# A nanobody against a deazaflavin-dependent oxidoreductase

Our starting design was a nanobody of 120 residues, modelled against a nitroreductase family deazaflavin-dependent oxidoreductase from the Terrabacteria group. It sat with CDR2, CDR3 and part of its framework against the target.

Here is the target: MFERLADRDFAYLTTTGRRTGKEHRIEIWFAVRDGRVYMLSGGGDRADWVRNLRKTPRVRLRIGTQTASAKARVLRAGTKEDELARQLLDGKYQGWHQGRRLSGWARNALPVAIELG

And here is the starting binder: DVQLVESGGGLVQPGGSLRLSCAASGFISSIRIMGWFRQAPGKEREFIGSIFIRDGRIFYAVSEKGRFTISRDNSKNTLYLQMNSLRPEDTAVYYCAARVERSGKIIWYWGQGTLVTVSS

Nothing was measured in a lab: the structures were computed, and each effect was judged by how a prediction model rated the interface. Residues are numbered sequentially along each chain, without an antibody numbering scheme.

In CDR2, the binder's F52 lay against target D9, F10, W29 and Y93, and its F59 shared target F10 and W29. Binder R57 also rested on target F10 and formed a salt bridge with target E27.

In CDR3, binder R99 paired with target D9 and hydrogen-bonded to the backbone of target K92. Binder E101 met target D7, binder I106 leaned on target K92, and binder W108 lay along the target's stretch from G91 to G95. From the framework, F37 and F47 touched target Q94, while E44 and R45 reached target R101 and R100, respectively.

Each variant was compared with its parent, meaning the best design up to that point.

## Around the target's K92, E27 and D9

Let's begin in CDR3, where the binder was altered by I to E at position 106. Its predicted grip on the target loosened. The isoleucine had rested against target K92, and the glutamate variant could not be placed reliably. A glutamate beside a lysine may look attractive, but much of a lysine is hydrocarbon, and that part may have been better served by a nonpolar neighbour. The starting design remained the parent.

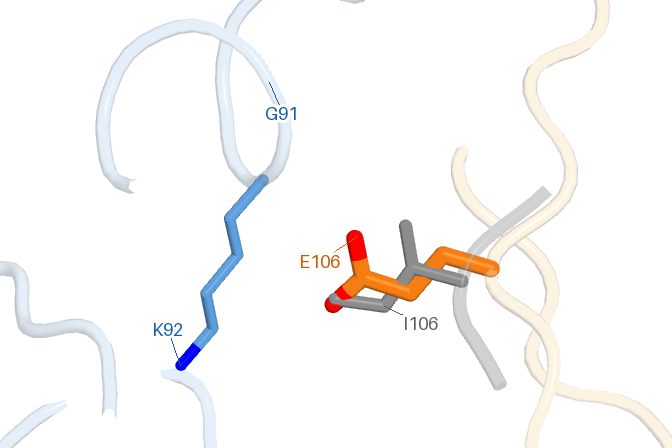
I to E at position 106 beside target G91 and K92, with the old side chain in gray, the new one in orange and target residues in blue. Dashes in these pictures mark polar contacts in a single prediction; the description keeps to bonds found in a majority of the models.

Here's what R to N at position 57 did to this binder: it lowered predicted affinity sharply. The arginine had done double duty, lying on target F10 while pairing with E27 on a target strand. Asparagine is short and neutral, so it probably could do neither job well, though there was no trustworthy pose to confirm that. The arginine stayed.

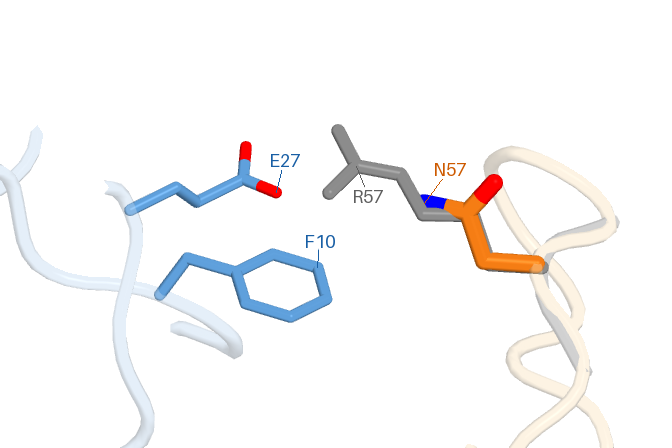
R to N at position 57, with the variant laid onto the parent's pose near target F10 and E27.

Binding after R to K at position 57, together with R to K at position 99, was predicted to be far weaker. The arginines had formed salt bridges with target E27 and D9, respectively. Lysine keeps the charge but gives up some reach and the flat, hydrogen-bonding guanidinium group. The modelled complex was uncertain, and this variant alone could not tell us which substitution was responsible. The pair was set aside.

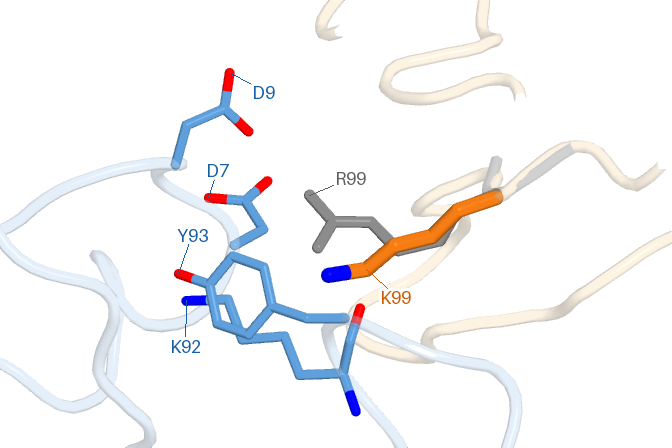
R to K at position 99, with the variant laid onto the parent's pose near target D7, D9, K92 and Y93.

## CDR2 and CDR3 along the target's D7 to F10 loop

When D to S at position 55 was applied, contact with the target was predicted to strengthen. This CDR2 residue only grazed target F10, both before and after, so direct contacts don't explain the gain. One possibility is that shedding a negative charge helped near a target loop carrying D7 and D9. The S55 variant became the parent.

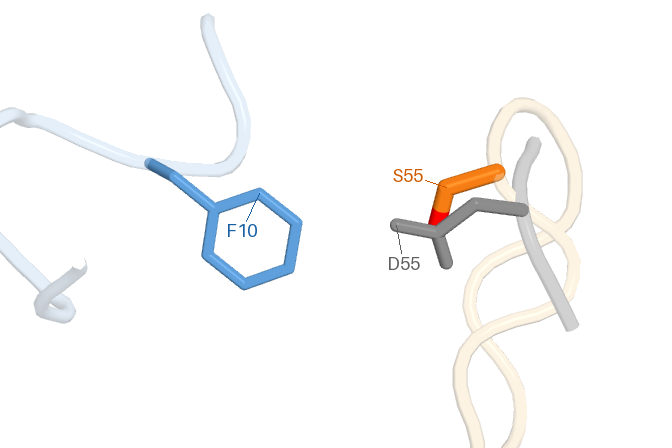
D to S at position 55, shown with target F10.

Against that parent, the variant with R to K at position 99 won on predicted affinity. The lysine kept the hydrogen bond to the backbone of target K92, but lost the packing on that residue, the bond to the backbone of target D7 and the salt bridge with target D9. Why might fewer contacts be better? A close approach between binder R54 and target R8, both positive, also disappeared, and that relief may have contributed.

K99 was carried forward. In hindsight, the lysine at position 57 was the likelier culprit in the earlier pair, although the parent had changed in between.

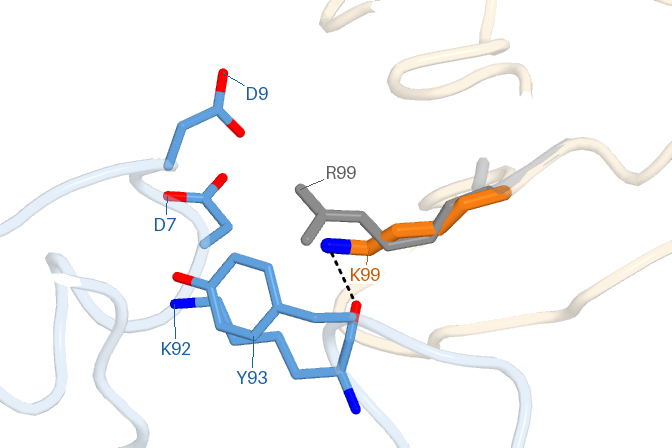
R to K at position 99, shown with target D7, D9, K92 and Y93.

The paired substitutions I to L at position 33 and F to Y at position 52 greatly reduced predicted affinity. Binder I33, in CDR1, had just brushed target K92 and Y93, whereas binder F52 had nestled among target D9, F10, W29 and Y93. A tyrosine hydroxyl might have been hard to accommodate there. But with two changes and no dependable structure, neither could be singled out, and neither was kept.

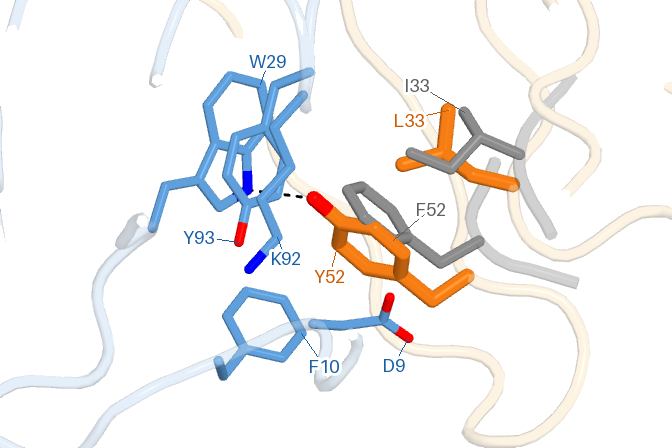
F to Y at position 52 and I to L at position 33, shown with target D9, F10, W29, K92 and Y93.

Next, the binder was altered by E to Y at position 101, and its modelled grip slackened. In the parent, the glutamate touched target D7, putting two negative charges close together. Tyrosine removed that repulsion and still touched D7, so the contacts leave the loss unexplained. Perhaps a bulky ring suited this polar spot poorly. The parent stood.

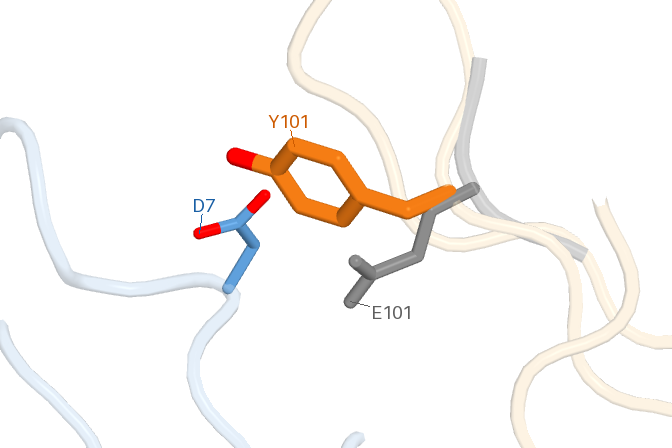
E to Y at position 101, shown with target D7.

## The aromatic patch at the target's F10, W29 and Y93

What did F to T at position 52 do? It lowered predicted affinity by a wide margin. The phenylalanine had offered a broad, flat surface to target F10, W29 and Y93, as well as touching target D9. Threonine is small, branched and partly polar, and presumably could not span those residues. No convincing arrangement emerged, and the variant was dropped.

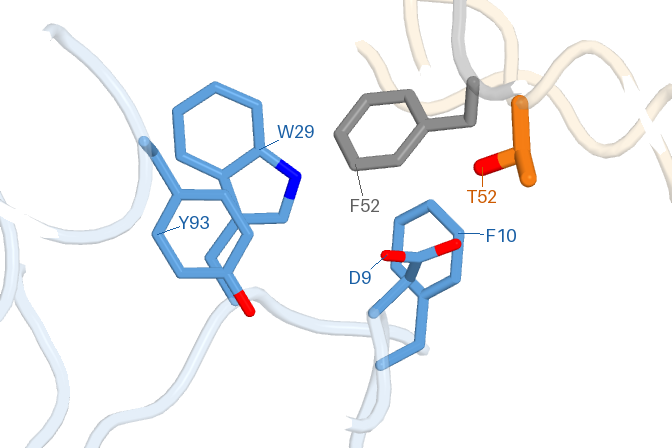
F to T at position 52, shown with target D9, F10, W29 and Y93.

After F to S at position 52, combined with I to W at position 106, computed binding was much weaker. Serine took away the ring facing the aromatic patch, while tryptophan put a far larger group where isoleucine had met target K92. The binder's placement was left in doubt. The threonine result made the lost ring a reasonable suspect, but the tryptophan was never tried alone, so its effect stayed unknown. Both were discarded.

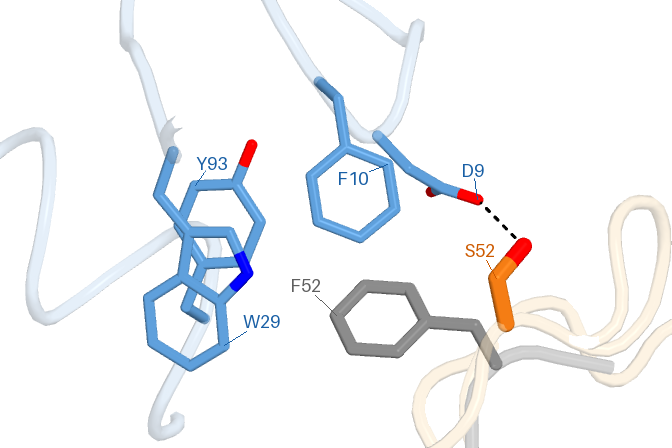
F to S at position 52, shown with target D9, F10, W29 and Y93.

When F to N at position 52 was applied, the hold on the target was expected to weaken severely. Asparagine has a flat end, but it is a small, polar amide, and probably a poor replacement for a phenyl ring among the target's aromatic side chains. The prediction gave no reliable new contacts, and F52 stayed.

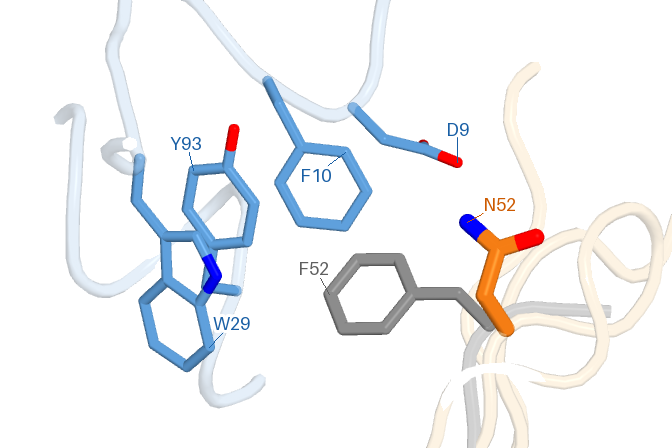
F to N at position 52, with the variant laid onto the parent's pose near target D9, F10, W29 and Y93.

Against the parent, the variant with R to Y at position 57 lost heavily on predicted affinity. In principle a tyrosine could lie against target F10, as the arginine had, but it has no positive charge to offer target E27. Its pose was unresolved. Taken with the asparagine and lysine variants, this suggested that the site favored arginine's charge and shape together, and R57 was retained.

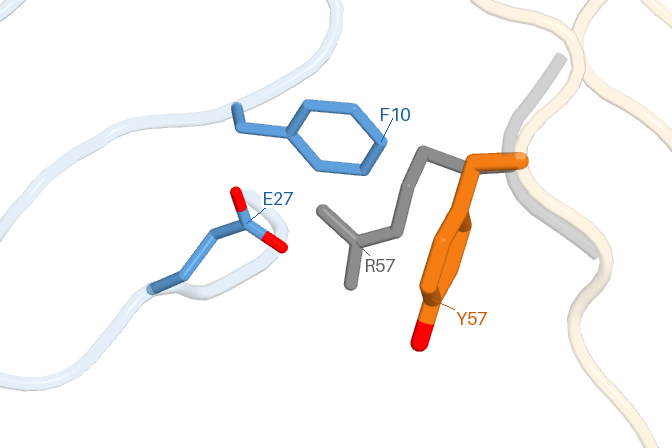
R to Y at position 57, with the variant laid onto the parent's pose near target F10 and E27.

The substitution of F to I at position 52 reduced modelled affinity drastically. Isoleucine is thoroughly hydrophobic, yet the binder no longer settled into a credible position. We can infer that greasiness alone was insufficient, and that target F10, W29 and Y93 favored the size and flatness of the ring. The parent was unchanged.

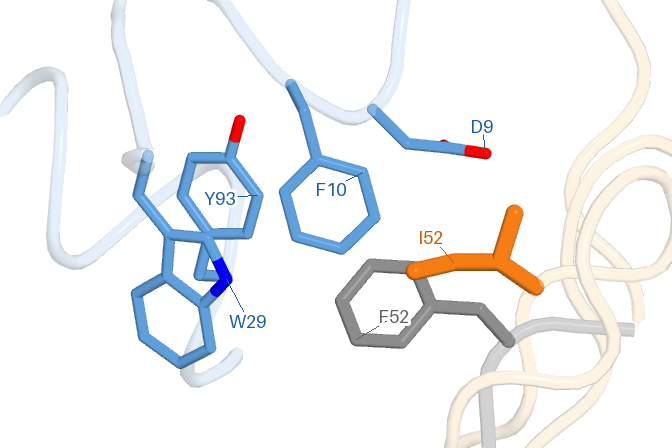
F to I at position 52, shown with target D9, F10, W29 and Y93.

The binder was then altered by F to K at position 59, and its predicted grip became far looser. This phenylalanine had lain against target F10 and W29. Lysine can interact favorably with aromatic faces, but no reliable model showed it doing so here. Trading a rigid ring for a flexible, charged chain probably cost too much packing, and the change was not kept.

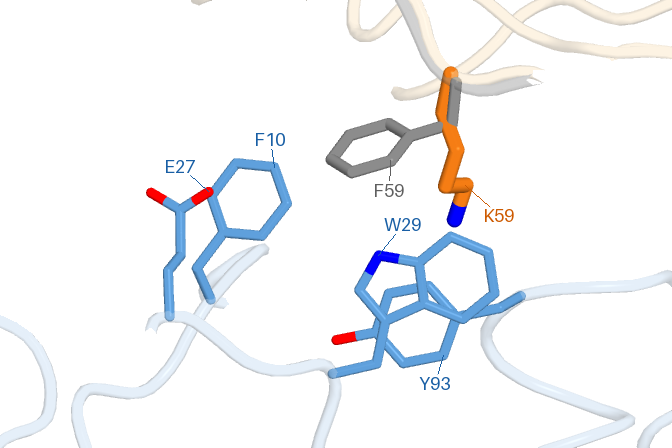
F to K at position 59, with the variant laid onto the parent's pose near target F10, E27, W29 and Y93.

Here's what F to L at position 59 did: it cut predicted affinity steeply. Leucine carries no charge, so the lysine's charge was unlikely to have been the whole story. Again the geometry was uncertain, but both variants had removed the ring that met target F10 and W29, which pointed to aromatic packing as the important feature. F59 remained.

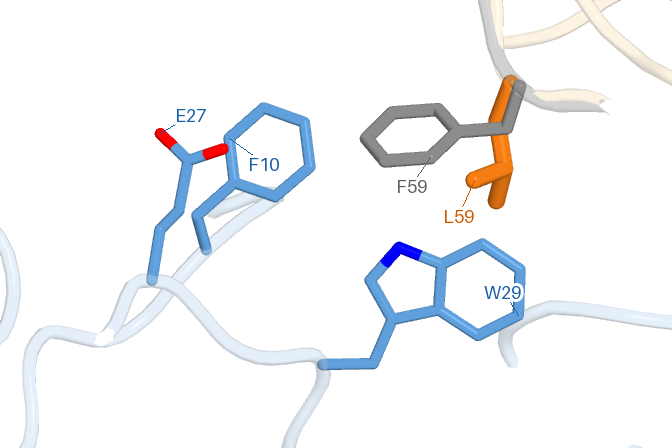
F to L at position 59, with the variant laid onto the parent's pose near target F10, E27 and W29.

## CDR3, CDR1 and the target's D7 and K92

Binding after K to Q at position 99, together with E to N at position 101, was predicted to be stronger. Glutamine preserved the hydrogen bond to the backbone of target K92, an interaction that needs no charge. Asparagine stayed against target D7 without the glutamate's repulsion. Elsewhere, binder R32 came to rest on target D7, and binder W110 on target G95.

Neutral amides may have let the surrounding residues sit more snugly, but we can't divide the credit between the substitutions. Both joined S55 in the new parent.

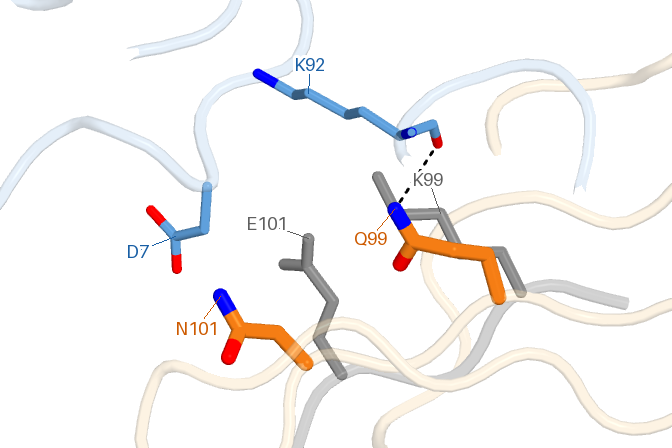
E to N at position 101 and K to Q at position 99, shown with target D7 and K92.

When I to L at position 33 was applied by itself, the interaction was predicted to weaken. Isoleucine had lightly touched target K92 and Y93, and leucine kept only the faint contact with K92. That is thin evidence for a cause, though the different branching may have disturbed local packing. I33 stayed. The result also meant that the earlier loss with L33 and Y52 could not safely be laid on the tyrosine alone.

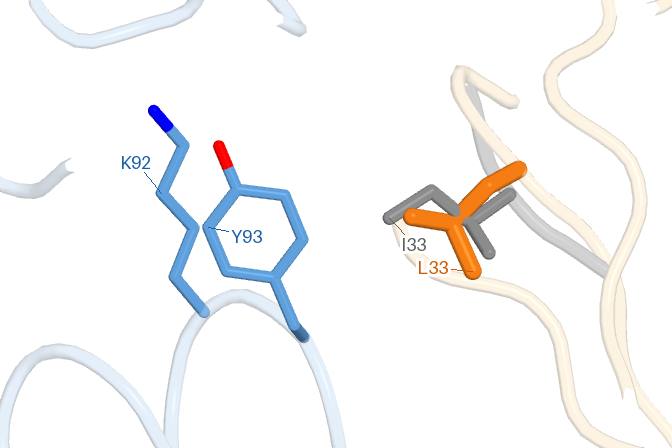
I to L at position 33, shown with target K92 and Y93.

Against the parent, the variant with I to T at position 28 roughly tied on predicted affinity. Neither side chain made a lasting contact with the target, which probably explains why this part of CDR1 tolerated a more polar residue. The parent kept its isoleucine.

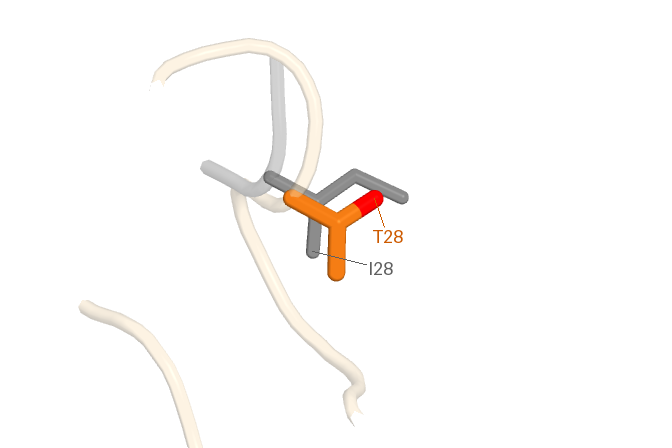
I to T at position 28, with no target residue close enough to be drawn.

The substitution of Q to H at position 99 greatly reduced expected affinity. Histidine kept the hydrogen bond to the backbone of target K92 and added packing against that residue, while binder I33 settled onto target Y93. However, binder R54 was again close to the like charge of target R8. Both that approach and the packing on K92 had also accompanied arginine at position 99, so broader side chains here may have seated the binder less favorably. Q99 was retained.

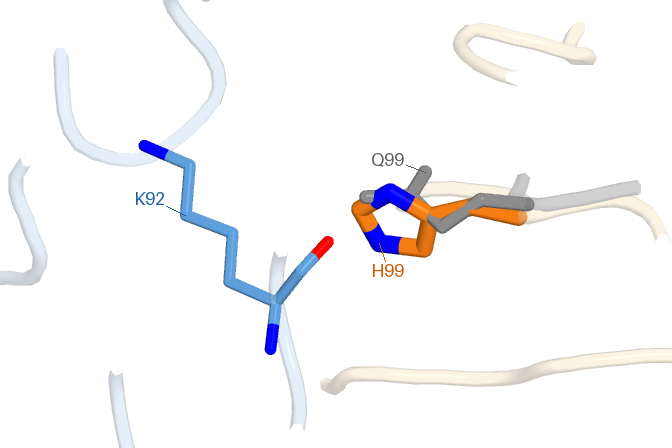
Q to H at position 99, shown with target K92.

## The interface as a whole

The best design overall carried D to S at position 55, R to Q at position 99 by way of lysine, and E to N at position 101. It was predicted to bind far better than the start, and its interface was modelled with confidence. There, binder R32 hydrogen-bonded to the backbone of target D7 and formed a salt bridge with target D9, once the partner of binder R99.

Here is its sequence: DVQLVESGGGLVQPGGSLRLSCAASGFISSIRIMGWFRQAPGKEREFIGSIFIRSGRIFYAVSEKGRFTISRDNSKNTLYLQMNSLRPEDTAVYYCAAQVNRSGKIIWYWGQGTLVTVSS

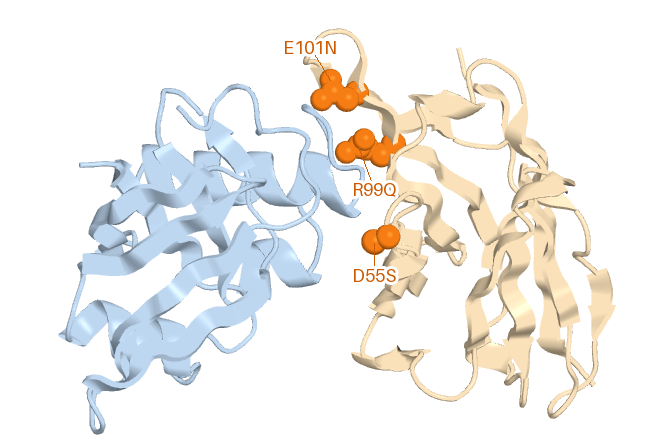
The whole final complex, with the target in pale blue, the binder in pale orange and the side chains that differ from the start as orange spheres.

So what did this target want from a binder? Above all, the predictions favored phenylalanines at binder positions 52 and 59 against the aromatic patch, and an arginine at 57 spanning target F10 and E27. They preferred isoleucine to glutamate at 106, and to leucine at 33. Binder W108, F37, F47 and E44 held their contacts in the final design, but were never varied.

Near the target's acidic loop and K92, the predictions favored neutral, polar side chains on the binder: serine at 55, and glutamine at 99 together with asparagine at 101. They argued against removing either phenyl ring, replacing R57, or installing histidine at 99 or tyrosine at 101. They also cautioned against adding contacts for their own sake, especially where binder R54 ended up beside target R8.